Target, an AraC family transcriptional regulator from Pseudomonadota: MNLRPFPLLLAGLLLVLGPNARAADAPAAETTATATTTTAAAAPTPTPTAGLDQRIQDVKAEVIQLNRDLLVLEEELLFPAGTQVALFVSMDVGKMFALDSLQVKLDDKLVASHLYTPKEVSALHRGGVQRVYLGNLRAGQHELVAFFTGQGPHDRDYKRGTTIKFDKGREPQYIELRIKDSMGKLQPEFDVKLWQ

Starting design, an 87-residue minibinder: SLVDQIEKLLEEAFDILAKQNKILHAFGGSYEALKKDPKMFREYMYLKSELEKRNDQIKDLLDEVDAASGNGGPSEAALARRARRRQ

Co-folded model of the target and the binder:
Amino acid sequence: MNLRPFPLLLAGLLLVLGPNARAADAPAAETTATATTTTAAAAPTPTPTAGLDQRIQDVKAEVIQLNRDLLVLEEELLFPAGTQVALFVSMDVGKMFALDSLQVKLDDKLVASHLYTPKEVSALHRGGVQRVYLGNLRAGQHELVAFFTGQGPHDRDYKRGTTIKFDKGREPQYIELRIKDSMGKLQPEFDVKLWQ
Amino acid sequence: SLVDQIEKLLEEAFDILAKQNKILHAFGGSYEALKKDPKMFREYMYLKSELEKRNDQIKDLLDEVDAASGNGGPSEAALARRARRRQ
């Protein structure tokens, strides 16, 4: 029934996420959030000449979502176990970032340790989603600790970690370790997503 | 354009996914119940195959987008990274 929500939700995100593209000039001395989003903004729309780069990023985000949904369907079709936990990695960063390694602990136990090849990194840049762990957790509270290393432009090294506490229910739990560039600042950080 | 083609394939892929979810929802979200209906299970698996085809086409087009951008040259970091690969 709601086939439109996927495209509509993404289009809605674009409209909501483009306040800077509303650069309605009228209030040089005023705040940015004026009513430029009204009809008067028929002026240069949220899709300016730099819109191709934004479209590419939007497409990549949609590909990540598609690959996430595919992995969930595949896992539930083959092995639907209520104790199951699966960890996935994705990247939403600029092409200049190169992921080198990932380590993940669940309840202080190392469950994933991976060194990335160029092809794996390229697939992640294209919106691929990589399963890095499949196992079981009992219901209750658990702790995930993840670290990545990588390299940005000008050979700058990055080493970042995150800690998250979550409640495991009686259904399969899928956890996405997304490495995301905060507002294009070339500051990749974990953005952990829990799927159901 | 390449981006236009990818956007169209994504729309088709999400439409196919919505059809798979609709079938699963009709069986209460139970793959076990779905498997017991051979006709609907075949339709579900057909849709899965069609979705995989779109996903493969999207990946190929994203490779072409990267190749076009790579002539503009961001891949130097990738080559340097490969040379510094960890043990």

The site lay along a helical stretch of the target, where hydrophobic residues such as Ile56, Val59, Val63, Leu66, Leu70 and Leu77 were interspersed with polar ones such as Arg55, Glu62, Asn67 and Asp69. The starting binder rested its first and third helices against this stretch, with further contacts from Tyr31 and Lys35 of its second helix. All structures and binding effects described here were computed and would need to be confirmed by experiment.

Each design was made by mutating the running best, initially the starting sequence, and was compared with it. Mutations always refer to the binder.

## Design 1: Gly28→Leu

Gly28→Leu, in the loop after the binder's first helix, was predicted to be helpful. Glycine, which has no side chain, had made no steady contact with the target. Leucine packed against the target's Tyr174 and Trp195, and the binder shifted its pose. Aromatic rings offer broad surfaces to an aliphatic side chain, so the gain probably came from this new hydrophobic contact. The design became the running best.

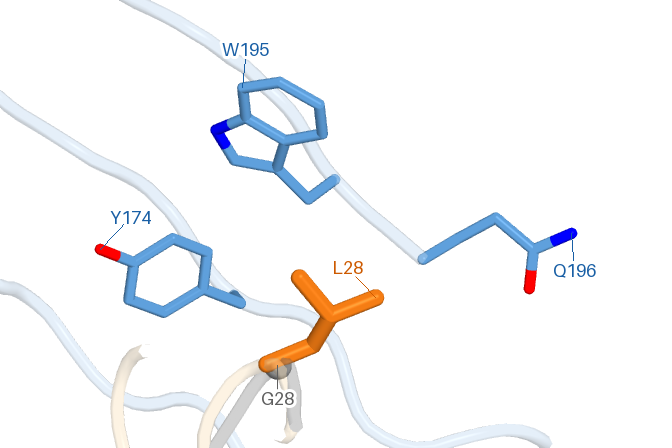
Gly28→Leu near the target's Tyr174, Trp195 and Gln196, with the old binder laid onto the new pose, the old residue in gray, the new one in orange and target residues in blue. Throughout, dashed lines are the polar contacts of just the one model drawn; the text goes by what most predictions agree on, which may be fewer bonds.

## Design 2: Asn55→Gln

Asn55→Gln, in the third helix, left predicted binding essentially unchanged. Asparagine had formed a hydrogen bond to the target's Asn67 and packed against Leu70. The longer glutamine kept the hydrogen bond but lost the packing, while a close approach of like charges between binder Glu52 and target Glu74 disappeared. These small effects may have canceled, and Asn55 was retained.

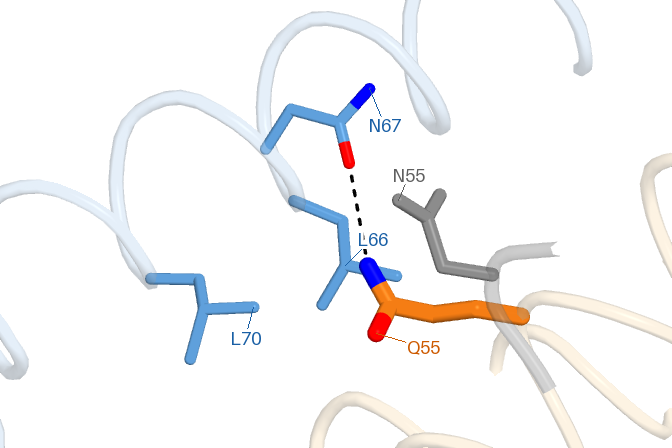
Asn55→Gln beside the target's Leu66, Asn67 and Leu70.

## Design 3: Leu10→Glu and Phe14→Ile

The first-helix pair Leu10→Glu and Phe14→Ile was strongly disfavored by the calculation. Leu10 had packed against the target's Val59, Glu62 and Val63, and Phe14 against Glu62 and Leu66. The variant could not be placed on the target with confidence, so its contacts were unknown. Glutamate would have brought a negative charge to a largely nonpolar surface beside an acidic residue, and isoleucine would have covered less area than phenylalanine. Either could have contributed, and neither was kept.

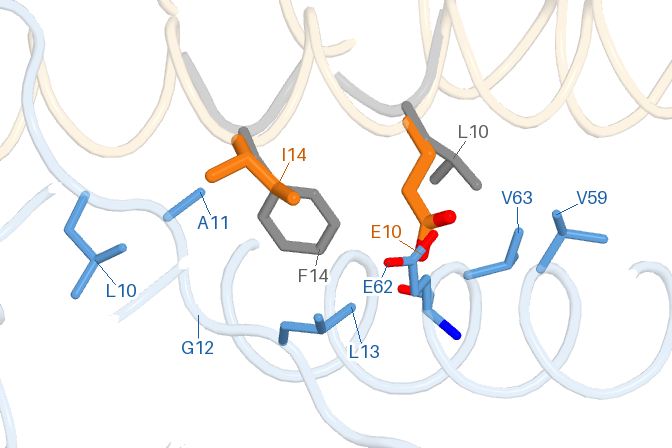
Leu10→Glu and Phe14→Ile, with the variant laid onto the earlier pose near the target's Val59, Glu62 and Val63.

## Design 4: Leu17→Asn and Leu51→Ala

With Leu17→Asn in the first helix and Leu51→Ala in the third, the binder was predicted to bind more tightly. Leu17 had lain against the target's Asp69 and Leu73, whereas asparagine lay against Asp69 and Leu70. Leu51 had packed on the target's Leu70, which alanine only grazed.

The pose shifted as well. Binder Tyr31 exchanged contact with the target's Glu76 for Leu78, binder His25 lost contact with Val129, and binder Glu52 no longer sat close to the like-charged Glu74. An amide may have suited the neighborhood of Asp69, and smaller side chains may have let the helices settle differently, but the two mutations could not be credited separately. Both entered the running best.

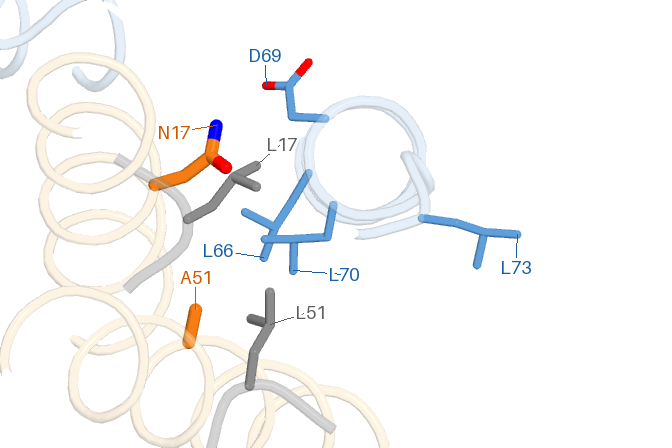
Leu17→Asn and Leu51→Ala with the target's Leu66, Asp69, Leu70 and Leu73.

## Design 5: His25→Leu

His25→Leu, near the end of the first helix, was expected to enhance affinity greatly. Histidine had packed against the target's Phe88 and Glu176 and formed a hydrogen bond to the latter. Leucine gave up that bond but kept both packing partners and added Val129 and Trp195. Elsewhere, binder Lys59 lost a hydrogen bond to the target's Asn67.

Despite its glutamate, the patch around position 25 was largely hydrophobic. Covering it with a nonpolar side chain was apparently worth more than the hydrogen bonds, which would have had to compete with water. Leu25 was carried forward.

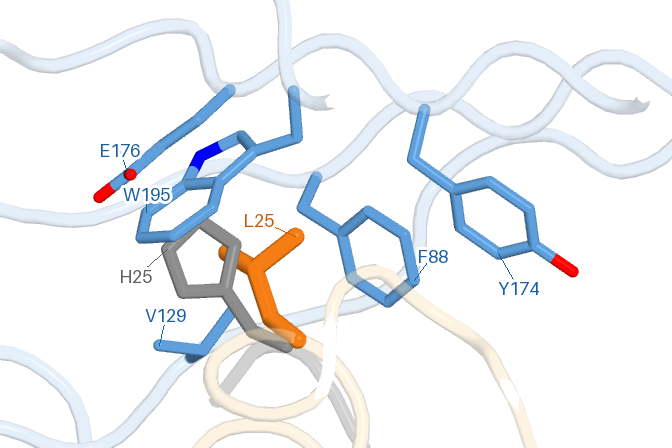
His25→Leu among the target's Phe88, Val129, Tyr174, Glu176 and Trp195, with the old binder laid onto the new pose.

## Design 6: Lys59→Tyr

The calculation was indifferent to Lys59→Tyr in the third helix. Lysine had only brushed the target's Asn67, while tyrosine packed against Val63 and Asn67 and formed a hydrogen bond to Asn67. The contacts did not explain why this fuller interaction brought no benefit. The running best kept Lys59.

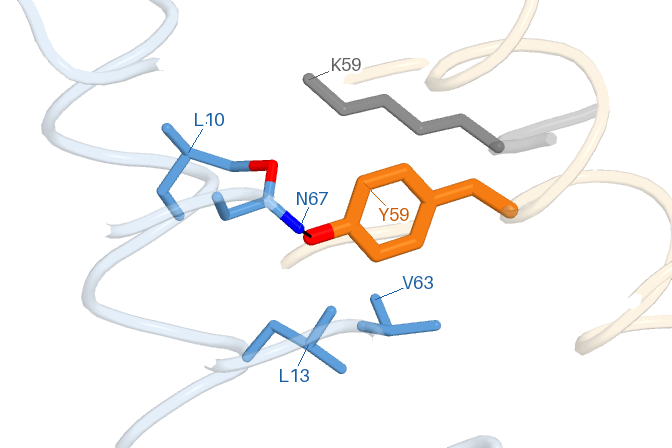
Lys59→Tyr near the target's Val63 and Asn67.

## Design 7: Leu25→Tyr and Leu28→Tyr

Combining Leu25→Tyr with Leu28→Tyr gave a design expected to be a much weaker binder. Tyr25 still packed against the target's Phe88, Glu176 and Trp195, and formed hydrogen bonds to the last two, but lost leucine's contact with Val129. Leu28 had by then been resting on the target's Trp195 and Gln196, and Tyr28 kept only Trp195. Farther away, binder Val3 lost contact with the target's Ile56.

Two large, rigid rings may have fitted this patch less well than two leucines, although the loss could not be assigned to either one. The new hydrogen bonds did not compensate, and both leucines stayed.

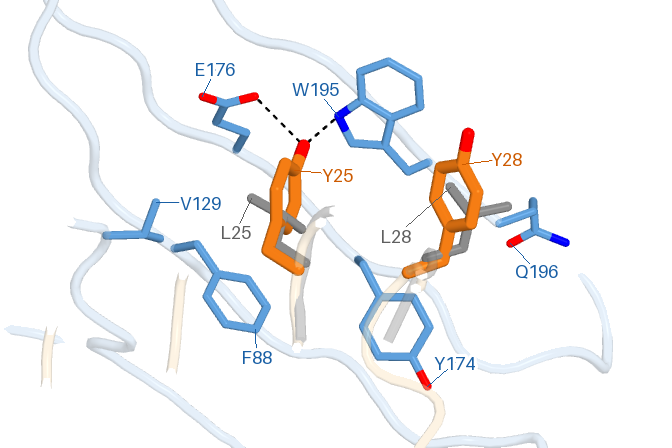
Leu25→Tyr and Leu28→Tyr with the target's Phe88, Val129, Glu176, Trp195 and Gln196.

## Design 8: Val3→Trp and Glu7→Trp

Val3→Trp and Glu7→Trp, at the start of the first helix, were together predicted to be harmless but of no benefit. Val3 had packed against the target's Leu52, Arg55 and Ile56, while Glu7 had formed a salt bridge with Arg55 and touched Val59. In a shifted pose, Trp3 met the target's Val59 and Lys60, and Trp7 met Val63 and Leu66.

Binder Ile6 and Leu10 moved off the target's Val59, gaining Val63 and Asn67 respectively. Binder Asp4 lost its salt bridge with Arg55, and binder Glu11 gained a hydrogen bond to Thr117. The helix seemed to have traded one set of contacts for a comparable one, and the mutations were not kept.

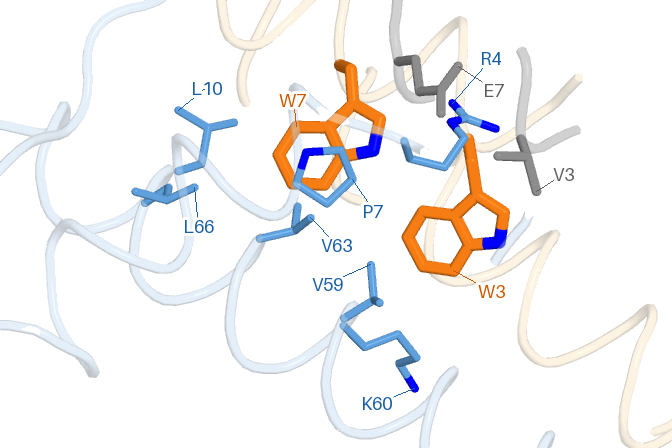
Val3→Trp and Glu7→Trp near the target's Val59, Lys60, Val63 and Leu66.

## Design 9: Glu7→Asn

Glu7→Asn had no appreciable effect on predicted affinity. In place of glutamate's salt bridge with the target's Arg55 and packing on Val59, asparagine packed against the target's Lys119 and formed a hydrogen bond to it. Binder Val3 also lost contact with Leu52 and Ile56. As in the previous design, the salt bridge appeared to be replaceable. The running best was unchanged.

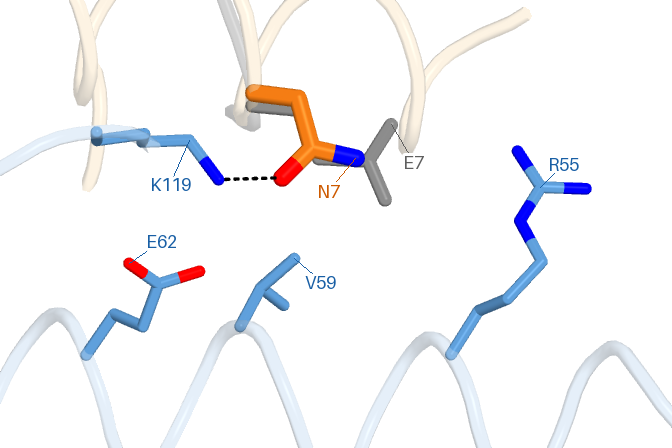
Glu7→Asn with the target's Arg55, Val59, Glu62 and Lys119.

## Design 10: Glu76→Gln

Glu76→Gln, in the binder's fourth helix, was neither favored nor disfavored by the calculation. Neither side chain made steady contact with the target, so removing the charge probably had little to act on. The mutation was not adopted.

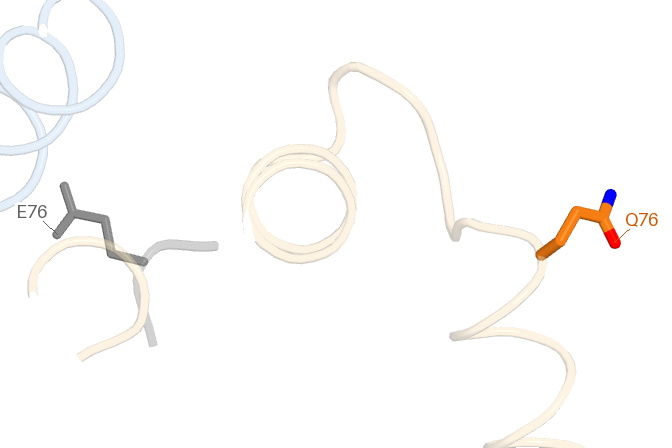
Glu76→Gln, with the old binder laid onto the new pose and no target residue close enough to be drawn.

## Design 11: Ala51→Asn

The design carrying Ala51→Asn was predicted to bind more weakly. In the running best, Ala51 packed against the target's Leu70, but asparagine made only marginal contact with it. Binder Asn55 also lost its packing on Leu70, although binder Leu24 gained a contact with Leu73. A polar amide was probably a poor partner for the target's leucine, and asparagine is also less favorable than alanine within a helix. Ala51 was retained.

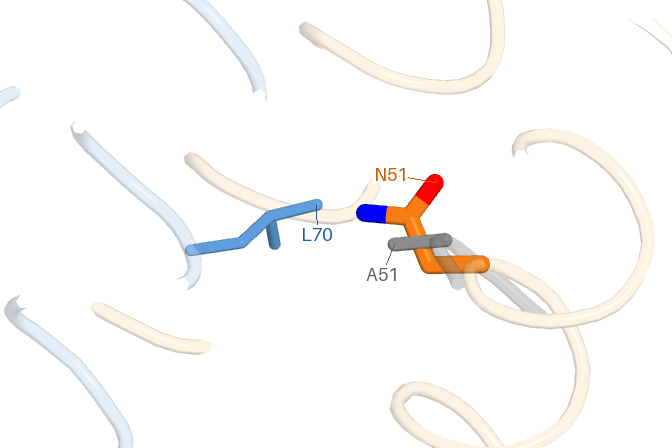
Ala51→Asn opposite the target's Leu70.

## Design 12: Ala13→Asp and Leu28→Ser

Ala13→Asp in the first helix, together with Leu28→Ser in the loop, was expected to reduce affinity. Ala13 had packed against the target's Leu66, which aspartate scarcely reached. Serine only skimmed the target's Tyr174, Trp195 and Gln196, where leucine had packed on the last two.

The pose shifted, and binder Leu10 lost the target's Val63 and Lys119. Binder Glu11 traded a salt bridge with Arg126 for a hydrogen bond to Thr117, and binder Phe14 gained Ala123 and Leu124. Both mutations put a polar group in place of a hydrophobic contact, a plausible cause of the loss, though their shares were unknown. Neither was carried forward.

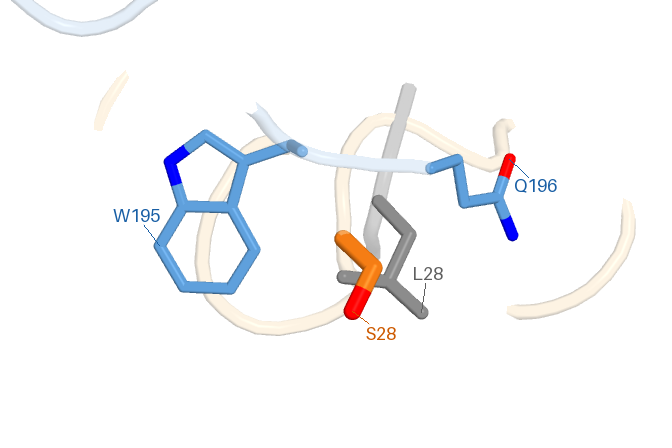
Leu28→Ser beside the target's Trp195 and Gln196.

## Design 13: Leu62→Ile

Leu62→Ile, in the third helix, was predicted to bind about as tightly as the running best. Both isomers packed against the target's Lys60 and Val63, suggesting that the position of the side-chain branch mattered little here. Leu62 stayed.

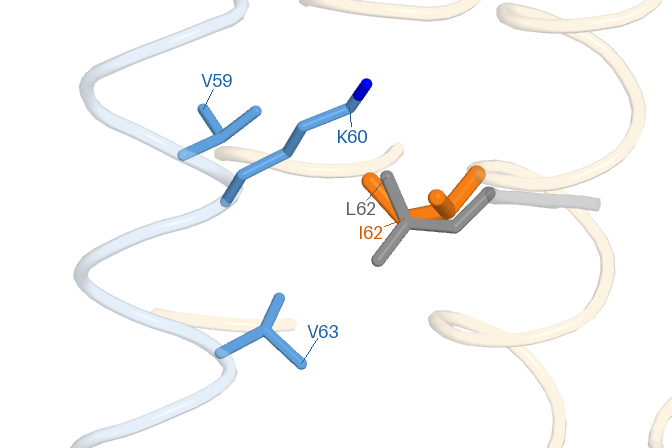
Leu62→Ile near the target's Val59, Lys60 and Val63.

## Design 14: Glu32→Arg

The charge reversal Glu32→Arg, in the second helix, proved neutral in the calculation. Glutamate had just grazed the target's Leu78, and arginine had no steady partner. The position probably faced mostly solvent, where either charge could be accommodated. The mutation was not kept.

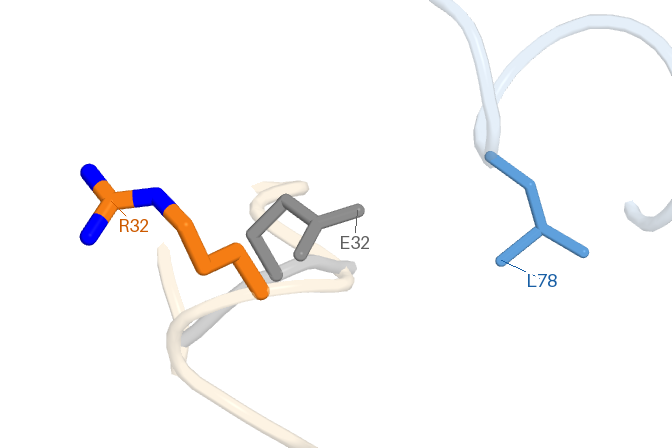
Glu32→Arg near the target's Leu78.

## Design 15: Ala26→Arg and Ala51→Val

Ala26→Arg and Ala51→Val together were expected to leave affinity about the same. Position 26, in the first helix, made no steady target contact with either side chain. Valine packed against the target's Leu70 as alanine had. Binder Leu28 gained packing and a backbone hydrogen bond with the target's Tyr174, while binder Glu11 lost its salt bridge with Arg126.

Set beside the asparagine variant, this result suggested that position 51 accepted small nonpolar side chains more readily than a polar one. The running best kept both alanines.

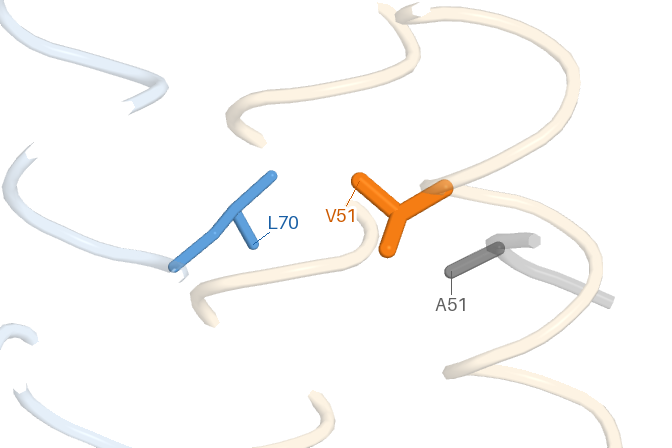
Ala51→Val opposite the target's Leu70.

## Design 16: Leu25→Glu

Leu25→Glu was predicted to be very harmful. Leucine had packed against the target's Phe88, Val129, Glu176 and Trp195, whereas the variant yielded no reliable bound structure. In the earlier pose, glutamate would have faced both the cost of shedding water in a hydrophobic patch and repulsion from Glu176. This single mutation supported the importance of position 25, and leucine remained there.

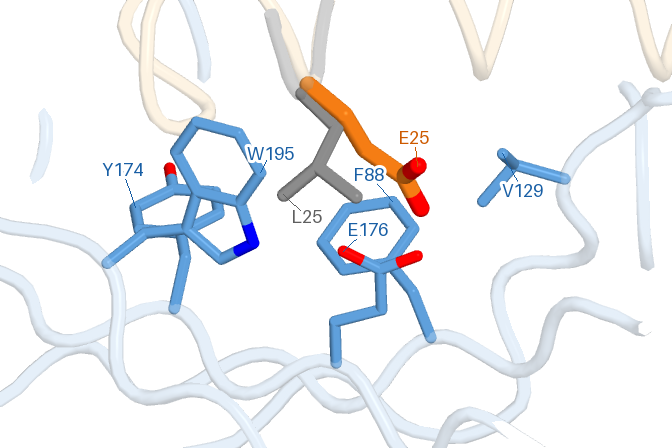
Leu25→Glu, with the variant laid onto the earlier pose among the target's Phe88, Val129, Tyr174, Glu176 and Trp195.

## Design 17: Asp4→Asn

Predicted binding was essentially unaffected by Asp4→Asn in the first helix. The salt bridge with the target's Arg55 became a hydrogen bond to the same residue, and binder Lys59 regained its hydrogen bond to the target's Asn67. A neutral polar partner therefore seemed adequate for Arg55. The mutation was not adopted.

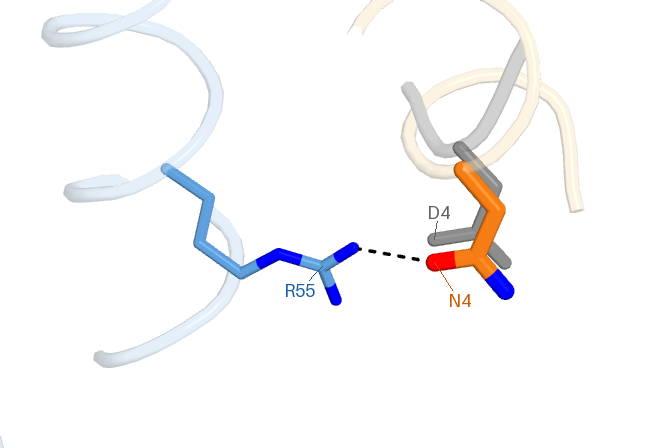
Asp4→Asn beside the target's Arg55.

## The final design

The best design overall was design 5, which carried Leu17→Asn, His25→Leu, Gly28→Leu and Leu51→Ala. It was predicted to bind much more tightly than the starting design, and its interface was modelled with confidence.

Final sequence: SLVDQIEKLLEEAFDINAKQNKILLAFLGSYEALKKDPKMFREYMYLKSEAEKRNDQIKDLLDEVDAASGNGGPSEAALARRARRRQ

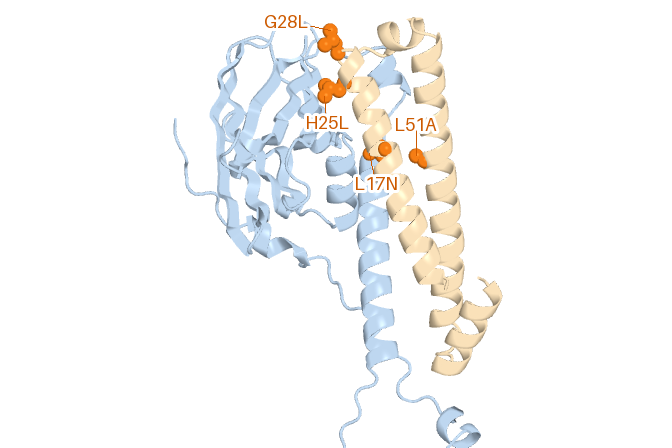
The final complex, with the target in pale blue, the binder in pale orange and the side chains that differ from the start as orange spheres.

## What the predictions favored

The clearest preference was for hydrophobic coverage of the target patch formed by Phe88, Val129, Tyr174, Glu176 and Trp195. Leucine was the best residue tried at both binder positions 25 and 28, and each was supported by a single mutation. Glutamate at 25 and the pair of tyrosines were strongly disfavored, and hydrogen bonds to Glu176 were no substitute for leucine's packing.

Along the target's helix, the predictions favored keeping binder Leu10, Ala13 and Phe14 against the surface around Val59, Val63 and Leu66. Acidic residues at 10 or 13 appeared best avoided, although each was tested only with a second mutation. Near the target's Asp69 and Leu70, the favored combination was Asn17 with a small nonpolar residue at 51, where asparagine was predicted to be harmful.

The remaining positions tested were more permissive. The salt bridges from binder residues 4 and 7 to the target's Arg55 could be exchanged for other contacts, and changes at 55, 59 and 62, or at the peripheral positions 26, 32 and 76, brought no predicted gain. Above all, the predictions favored nonpolar side chains of suitable size on the target's two hydrophobic surfaces, with negative charge kept off them.